# Interface changes in a minibinder designed against a DUF5678 protein

The target was a bacterial DUF5678 domain-containing protein.

Target sequence: MNKQELFEKNLVLTTEFSRYVLEHPEVAKRIPKDAVVVILPEYDQELAEENLKIAKARREKDQPLVLVKVEKLAPVRKSRLVRPKVEIASV

Starting binder sequence: SSRYWRILGFDKEEVLNALFRRLRERGYTDIKSIKDAEELLKEAMKEYSNEVPREIIDFFRRRGFSKEDAEVFFPFAFLLPQ

Computed backbone of the complex, before any changes:
Amino acid sequence: MNKQELFEKNLVLTTEFSRYVLEHPEVAKRIPKDAVVVILPEYDQELAEENLKIAKARREKDQPLVLVKVEKLAPVRKSRLVRPKVEIASV
Amino acid sequence: SSRYWRILGFDKEEVLNALFRRLRERGYTDIKSIKDAEELLKEAMKEYSNEVPREIIDFFRRRGFSKEDAEVFFPFAFLLPQ
């Protein structure tokens, strides 16, 4: 996995985790101050292994390490249109 | 106080490059350099005082970002390494 692919995949995971925490403040309370959070997608072993390597290399002494194991990503959100009426206009 | 975690760190340059590109793609052309993008994030984190990520979203909204864009950009505040 090249650096660009690694970054792009992790940006998606980070964004989704940040949104999750925004919606679930009880999760934010469980994360220690100054923790390094590493996201481990169970569906992508290569990505999970790389993320763990980076976290171990960058973790500072005594910094807590928090693992976020992700079984899967939900599909992108559905259309927000509710029962739209679709009509072909007469010329 | 409840300080936010640091999500698995990328190089500072990678984070700021990604932020800058997305800012320009979405029409925020008053951000003219990577340095300006960095200052935006630093200002966002200065506004954070109350334990909840919504304070950072509110900062972006006050700076003229749409709600959708504020939600796109707020996670970058937690990616910037020291």
């Amino acid at each position: 996995m090249n650096k660009q692919e690694l970054f792009e995949k992790n940006l998606v995971l980070t964004t989704e985790f940040s949104r999750y925490v925004l919606e679930h403040p009880e999760v934010a309370k469980r994360i220690p101050k100054d923790a390094v959070v590493v996201i481990l997608p169970e569906y992508d072993q290569e990505l999970a292994e790389e993320n763990l390597k980076i976290a171990k290399a960058r973790r500072e002494k005594d910094q807590p390490l928090v693992l976020v194991k992700v079984e899967k990503l939900a599909p992108v959100r559905k259309s927000r249109l509710v029962r739209p009426k679709v009509e072909i206009a007469s010329v | 106080s409840s300080r936010y975690w640091r999500i698995l760190g990328f190089d500072k340059e990678e984070v700021l490059n990604a932020l800058f590109r997305r800012l320009r793609e979405r029409g925020y052309t008053d951000i003219k350099s990577i340095k300006d993008a960095e200052e935006l994030l630093k200002e966002a984190m200065k506004e954070y005082s109350n334990e909840v990520p919504r304070e950072i979203i509110d900062f972006f909204r006050r700076r003229g970002f749409s709600k959708e864009d504020a939600e796109v950009f707020f996670p970058f505040a937690f990616l910037l390494p020291q």

All structures and binding outcomes here are predictions from modelling, not measurements.

## 1. Y4R, L16V and P81A

The binder's loop residues Y4 and P81, and L16 in helix 1, had no steady contact with the target. The binder bearing Y4R, L16V and P81A was predicted to underperform the starting design, which remained the current lead. The candidate could not be placed reliably on the target. Lost contacts did not explain this, so an effect on the binder's own shape was possible.

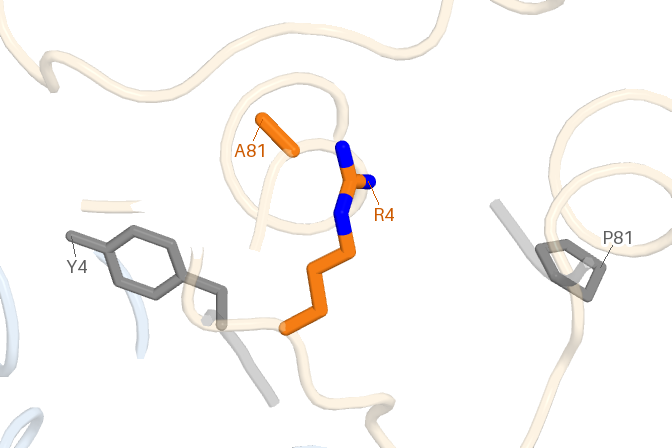
Y4R and P81A, with old side chains gray and new ones orange; target residues, blue in the close-ups, are too distant to appear here. Here and below, any dashes link polar atoms that lie close in one sampled model; the text counts only contacts that most of the models share.

## 2. D11E and P53M

Binder loop residue D11 grazed target R58, and P53 in helix 3 rested against target L22. Predicted binding by the D11E/P53M variant trailed that of the current lead. No dependable bound structure emerged, and either change could have been responsible.

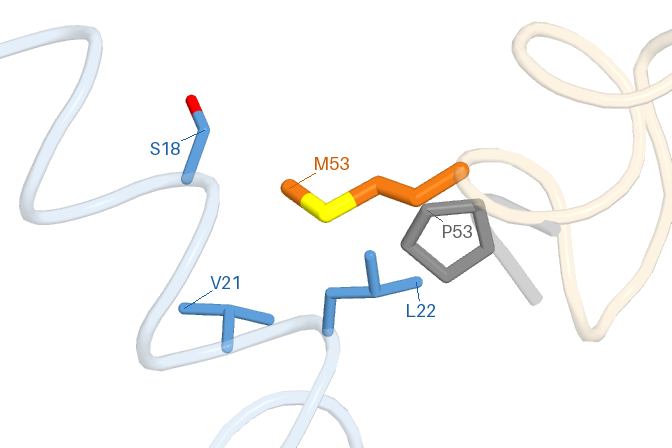
P53M beside target S18, V21 and L22.

## 3. Y4R and G9L

In the binder's N-terminal loop, Y4 had no steady target contact, while G9 hydrogen-bonded through its backbone to target R58. The Y4R/G9L variant was predicted to be a far better binder than the current lead and replaced it.

R4 only brushed target D34, whereas L9 lay against target N51 and I54. Binder L8 now made a backbone hydrogen bond to R58, binder R3 gained a salt bridge with target E60, and binder F10 reached target L11. Leucine plausibly filled space that glycine had left empty, although neither change was tested alone.

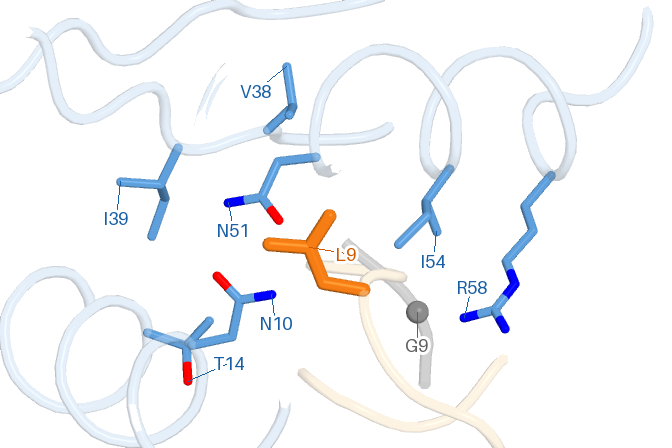
G9L among target N10, I39, N51, I54 and R58.

## 4. R4Q, E68R and F76E

Binder R4 lightly contacted target D34. In helix 4, E68 formed a salt bridge with target R80, and F76 leaned on target L11. The binder bearing R4Q, E68R and F76E was predicted to underperform the current lead by a wide margin. Its placement was uncertain. Reversing a salt-bridge charge and putting a carboxylate beside a leucine were both plausible liabilities.

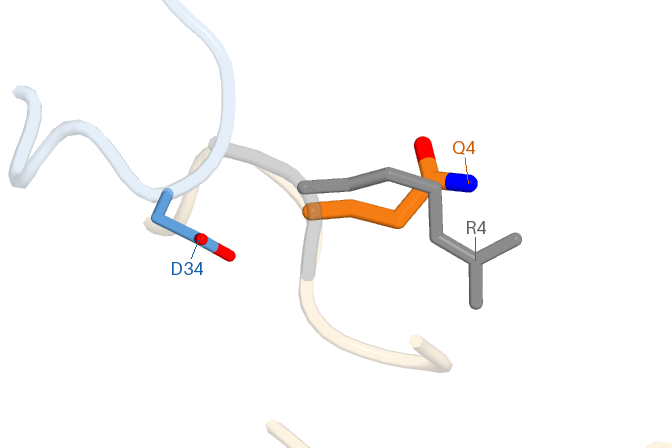
R4Q near target D34.

## 5. L8A and E14I

Binder L8 lay along target R58 and hydrogen-bonded to it through the backbone, while E14 in helix 1 contacted target F7. Predicted binding by the L8A/E14I variant fell far behind that of the current lead.

I14 still contacted F7, but A8 barely reached target I54 and R58. Binder F10 exchanged target L11 and T14 for L6. Alanine may have been too small to seat the loop, and new polar contacts, including a salt bridge from binder R22 to target E8, did not compensate.

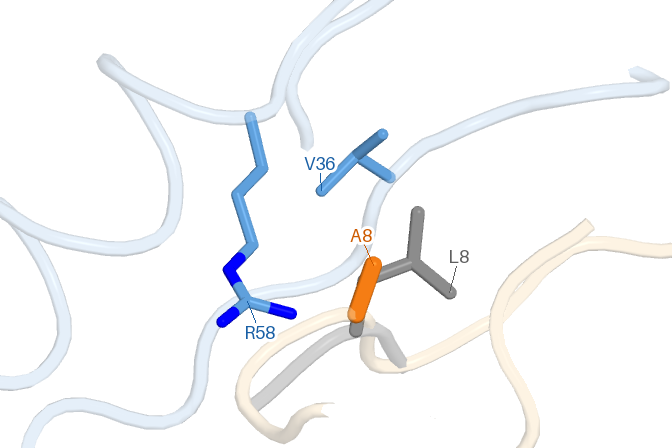
L8A beside target V36 and R58.

## 6. L8I and E51V

This candidate altered binder L8, which lay against target R58, and loop residue E51, which skimmed target A28 and K29. The L8I/E51V variant was predicted to be a far worse binder than the current lead.

I8 kept the backbone hydrogen bond and contacted target V36, A55 and R58. V51 only skimmed A28, and binder F76 lost target L11. These contacts did not readily explain so large a decline.

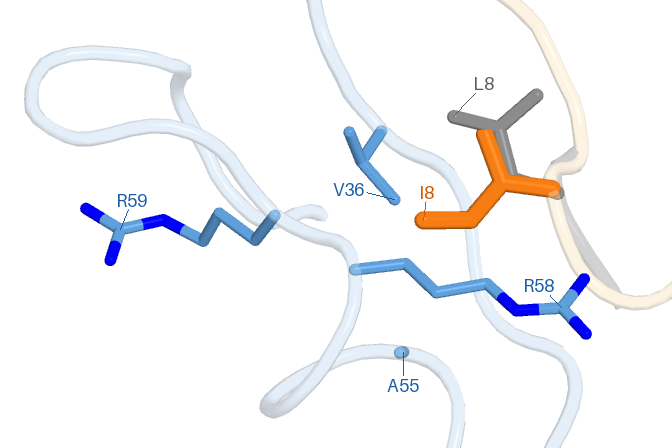
L8I among target V36, A55, R58 and R59.

## 7. L9M, F74Y and L79I

Binder L9 sat against target N51 and I54. In helix 4, F74 covered target S18 and L22, and L79 met target T14. The binder bearing L9M, F74Y and L79I was predicted to perform far below the current lead.

M9 contacted target N10, I39 and N51 but not I54. Y74 kept only S18, I79 retained T14, and binder R3 lost its salt bridge with target E60. Losing nonpolar contact with I54 and L22 may have contributed.

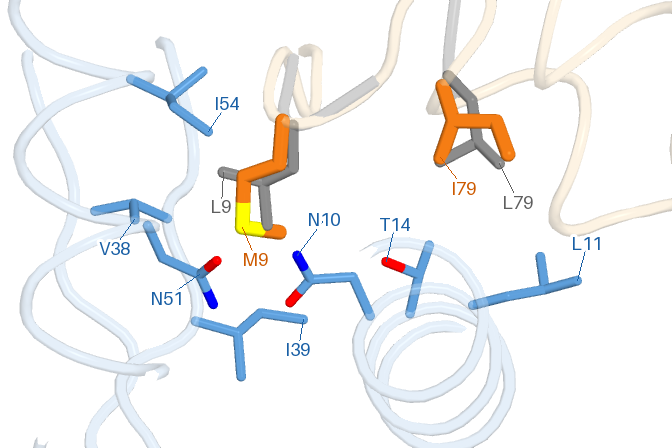
L9M and L79I near target N10, T14, I39, N51 and I54.

## 8. R3V and L9P

Binder R3 formed salt bridges with target D34 and E60, and L9 contacted target N51 and I54. Predicted binding by the R3V/L9P variant trailed that of the current lead badly.

V3 merely grazed target K33 and D34. P9 kept leucine's partners and added target N10. Binder L8 gained a backbone hydrogen bond with target V37 but lost the one to target R58, and binder D11 lost its salt bridge with R58. Removing arginine's charge or constraining the loop with proline could each have been costly.

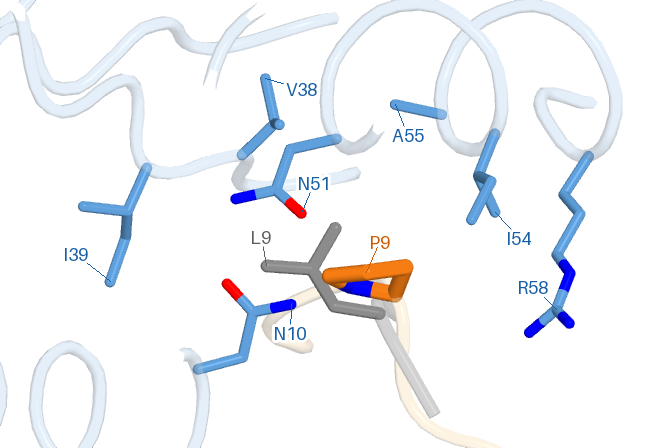
L9P among target N10, N51, I54 and R58.

## 9. L9M and F78D

Binder L9, against target N51 and I54, was changed together with F78 in helix 4, which lightly touched target S18. The L9M/F78D variant was predicted to be a much poorer binder than the current lead.

M9 only brushed target R58, and D78 remained marginal at S18. Binder R3 lost its packing against target D34 and its salt bridge with target E60. Methionine again missed I54, suggesting a poorer fit than leucine, though the added charge at position 78 could also have mattered.

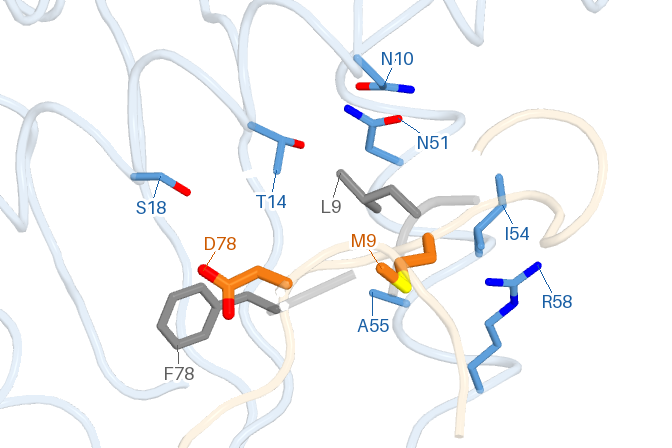
L9M and F78D near target T14, S18, N51, I54 and R58.

## 10. V15I, R54F and E71S

Binder V15 in helix 1 had no steady target contact. R54 in helix 3 and E71 in helix 4 grazed target L22 and R19, respectively. The binder bearing V15I, R54F and E71S was predicted to underperform the current lead substantially.

I15 reached target F7, while F54 and S71 stayed peripheral. Binder W5, R22 and F74 gained contacts with target V21, E8 and R19, respectively. The interface contacts offered no clear reason for the decline.

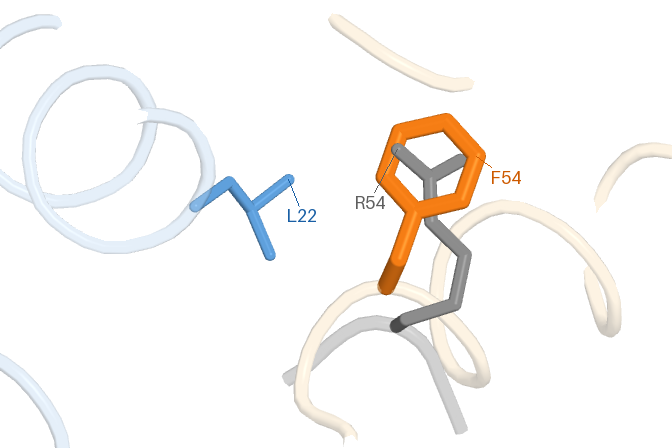
R54F beside target L22.

## 11. E68D, P75A and Q82N

In binder helix 4, E68 paired with target R80, and P75 rested on target T15 and S18. The terminal Q82 brushed target D34. Predicted binding by the E68D/P75A/Q82N variant surpassed that of the current lead, and all three changes were carried forward.

D68 formed a salt bridge with target R19 instead, A75 contacted target T14 and T15, and N82 had no steady partner. Binder R6 and E14 gained salt bridges with target D34 and K3, respectively, while binder R3 lost target E60 and binder L8 lost its hydrogen bond to target R58. Alanine may have suited the helix better than proline, and aspartate kept a charge suited to arginine, but their contributions were not separated.

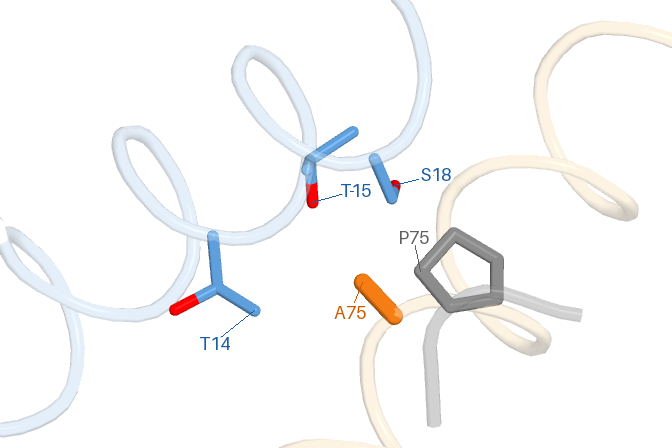
P75A beside target T14, T15 and S18.

## 12. P53M and F76M

Binder P53 contacted target L22, and F76 lay against target F7 and L11. The P53M/F76M variant was predicted to be a better binder than the current lead and took its place.

M53 spanned target V21 and L22, and M76 kept both of phenylalanine's partners. Binder N50 gained hydrogen bonds to the backbone of target A28 and I31. Methionine's longer nonpolar side chain plausibly covered more of the V21/L22 patch. P53M had also appeared in candidate 2, so its effect may have depended on the accompanying change or the surrounding sequence.

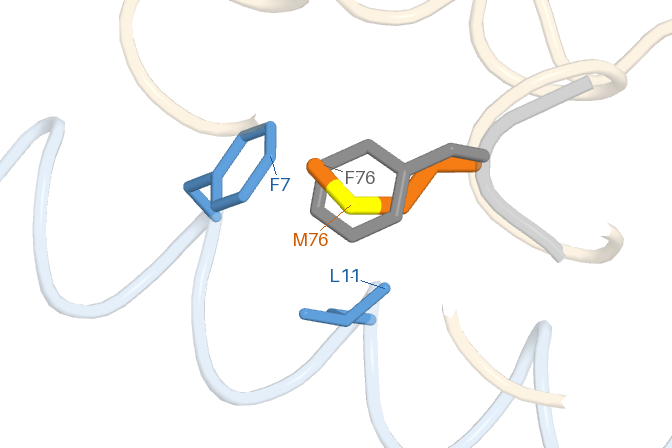
F76M against target F7 and L11.

## 13. A70S and F78L

In binder helix 4, A70 had no steady target contact, and F78 skimmed target T14 and S18. The binder bearing A70S and F78L was predicted to fall well short of the current lead.

S70 remained unengaged. L78 settled against T14, but binder L79 lost that contact. Binder R3 and R6 also lost their backbone hydrogen bond and salt bridge, respectively, with target D34. A shift in helix 4 may have disturbed the N-terminal loop.

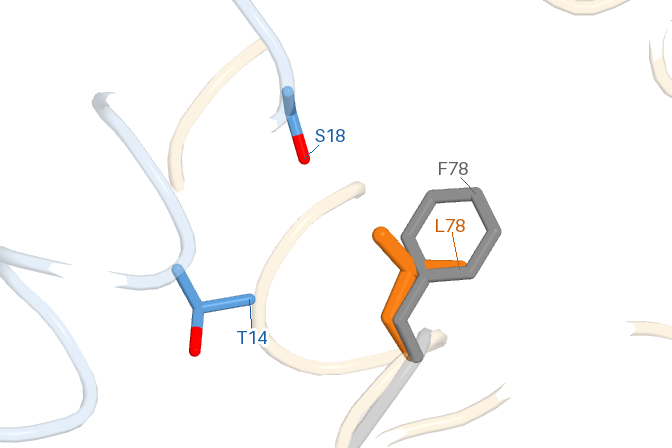
F78L beside target T14 and S18.

## 14. I7V and R54K

Binder loop residue I7 nestled among target T14, V37 and I39, while R54 grazed target L22. Predicted binding by the I7V/R54K variant resembled that of the current lead, which was retained.

V7 contacted only V37, and K54 stayed marginal at L22. Both changes preserved side-chain character, and the reduced packing at position 7 was apparently tolerable in this pairing.

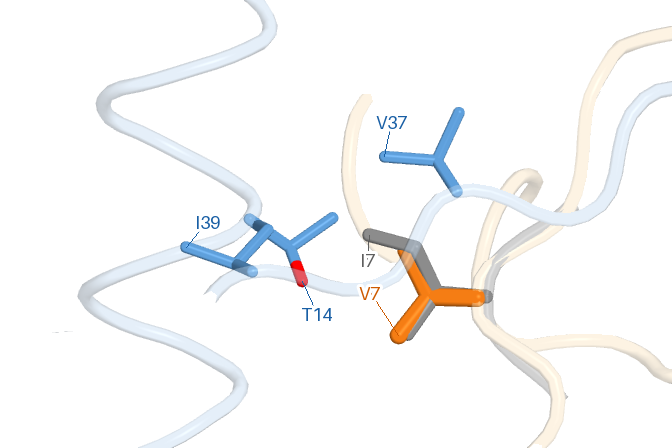
I7V near target T14, V37 and I39.

## 15. I7V and L8A

Binder I7 contacted target T14, V37 and I39, and its neighbour L8 contacted target V36 and R58. The I7V/L8A variant was predicted to be a far weaker binder than the current lead. Modelling gave no trustworthy arrangement of the complex. Because I7V had been tolerated alongside R54K, suspicion fell on L8A, as in candidate 5, or on shrinking adjacent nonpolar residues together.

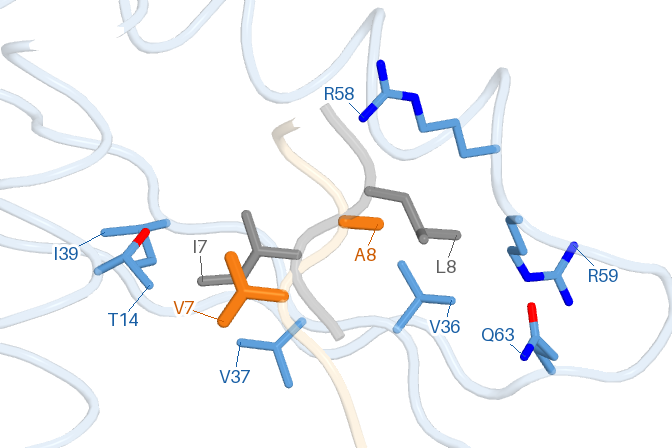
L8A and I7V near target T14, V36, V37, I39 and R58.

## 16. I7V and P81A

Binder I7, against target T14, V37 and I39, was changed along with P81, which had no steady target contact. The binder bearing I7V and P81A was predicted to underperform the current lead greatly. Its position on the target was unresolved. Comparison with candidate 14 pointed toward P81A, perhaps because proline restrained the binder's C-terminal loop.

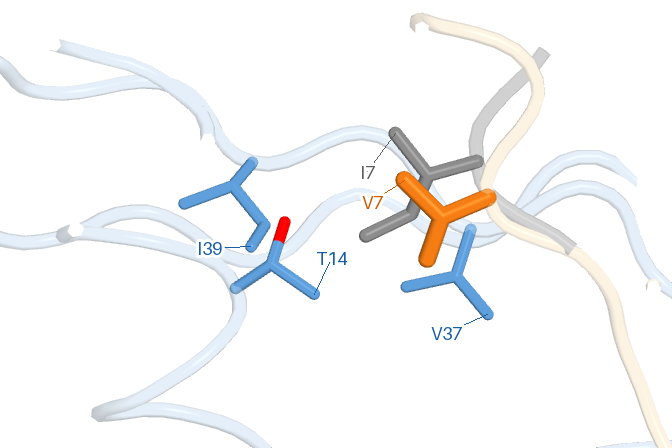
I7V beside target T14, V37 and I39.

## 17. I57V and P81A

Binder I57 in helix 3 rested on target L22, while P81 lacked a steady partner. Predicted binding by the I57V/P81A variant lagged far behind that of the current lead. As with both earlier P81A candidates, no reliable complex was obtained. This reinforced a possible structural role for proline, although the shorter valine may also have covered L22 less well.

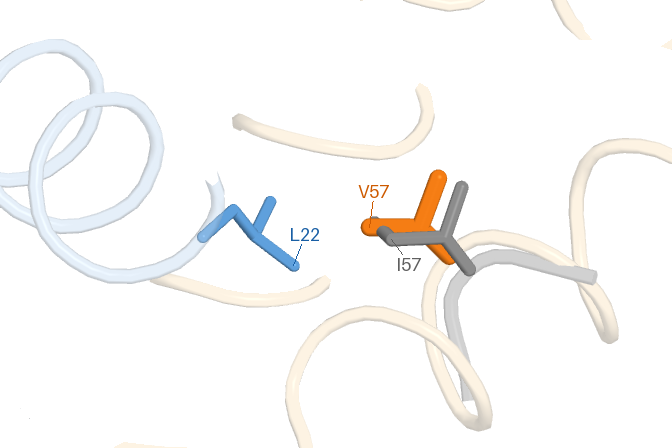
I57V beside target L22, with the variant overlaid on the earlier design's pose.

## 18. R4K and M76Q

Binder R4 brushed target D34 and A35, and M76 lay against target F7 and L11. The R4K/M76Q variant was predicted to be a much worse binder than the current lead. It could not be positioned with confidence. Lysine preserved the charge at a peripheral site, so polar glutamine facing a nonpolar patch was the likelier cause, consistent with F76E in candidate 4.

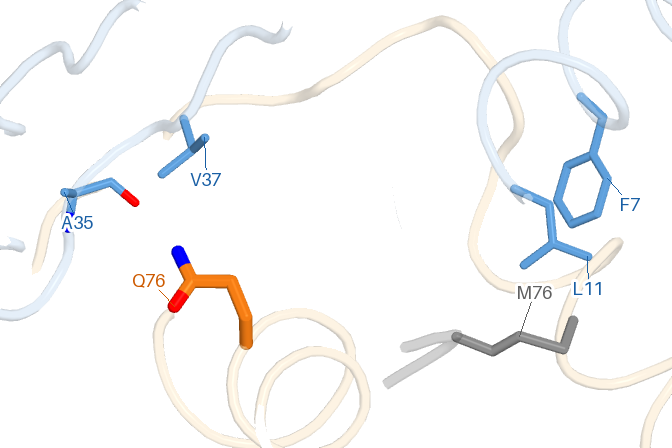
M76Q near target F7 and L11, with the variant overlaid on the earlier design's pose.

## 19. S2N, L9P and F74L

Binder S2 and F74 lightly touched target D34 and S18, respectively, while L9 contacted target N10, N51 and I54. The binder bearing S2N, L9P and F74L was predicted to perform far worse than the current lead. No convincing binding mode was found. Proline may have distorted the loop, as suspected in candidate 8, but the other changes could not be excluded.

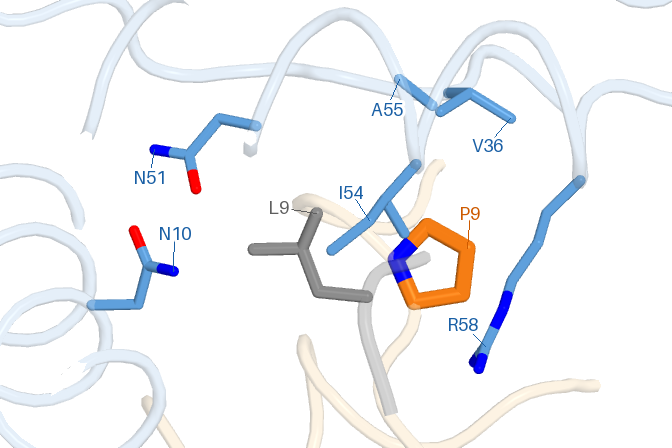
L9P among target N10, N51, I54 and R58.

## Final design and target preferences

Candidate 12 was the best design overall, carrying Y4R, G9L, P53M, E68D, P75A, F76M and Q82N. Its interface was modelled with confidence, and it was predicted to bind far better than the starting design.

Final binder sequence: SSRRWRILLFDKEEVLNALFRRLRERGYTDIKSIKDAEELLKEAMKEYSNEVMREIIDFFRRRGFSKDDAEVFFAMAFLLPN

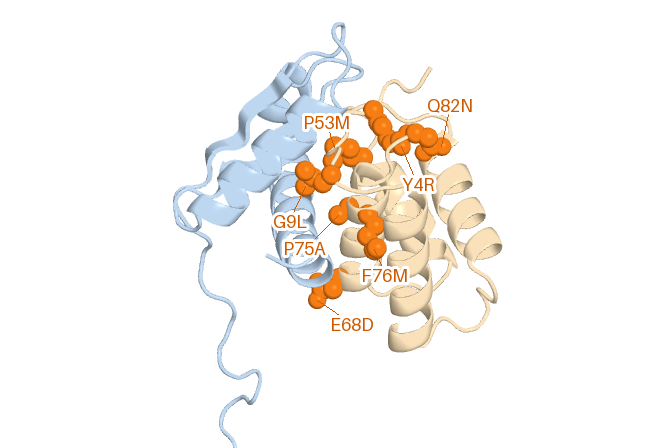
The final complex, with the target pale blue, the binder pale orange and side chains that differ from the start as orange spheres.

The predictions favored an N-terminal binder loop that paired its backbone with target D34, A35 and V37 and presented nonpolar side chains. Binder W5 covered target F17, I31 and V37, position 7 met V37 with isoleucine or valine, and F10 lay against target L6, F7 and N10. Leucine was preferred at position 8, against target V36 and R58, and at position 9, against target N51 and I54.

On the binder's helices, the predictions favored nonpolar M53 and I57 at the target's V21/L22 patch, small A75 at target T14 and T15, and nonpolar M76 and L79 around target F7, L11 and T14. Complementary charges completed the interface: binder R6 with target D34, D11 with target R58, E14 with target K3, and D68 and E71 with target R19.

Although no change was tested alone, the predictions argued against alanine or isoleucine at binder position 8, methionine or proline at 9, and polar or charged residues at 76. They also disfavored replacing F78 or P81, even though these residues made little or no contact with the target.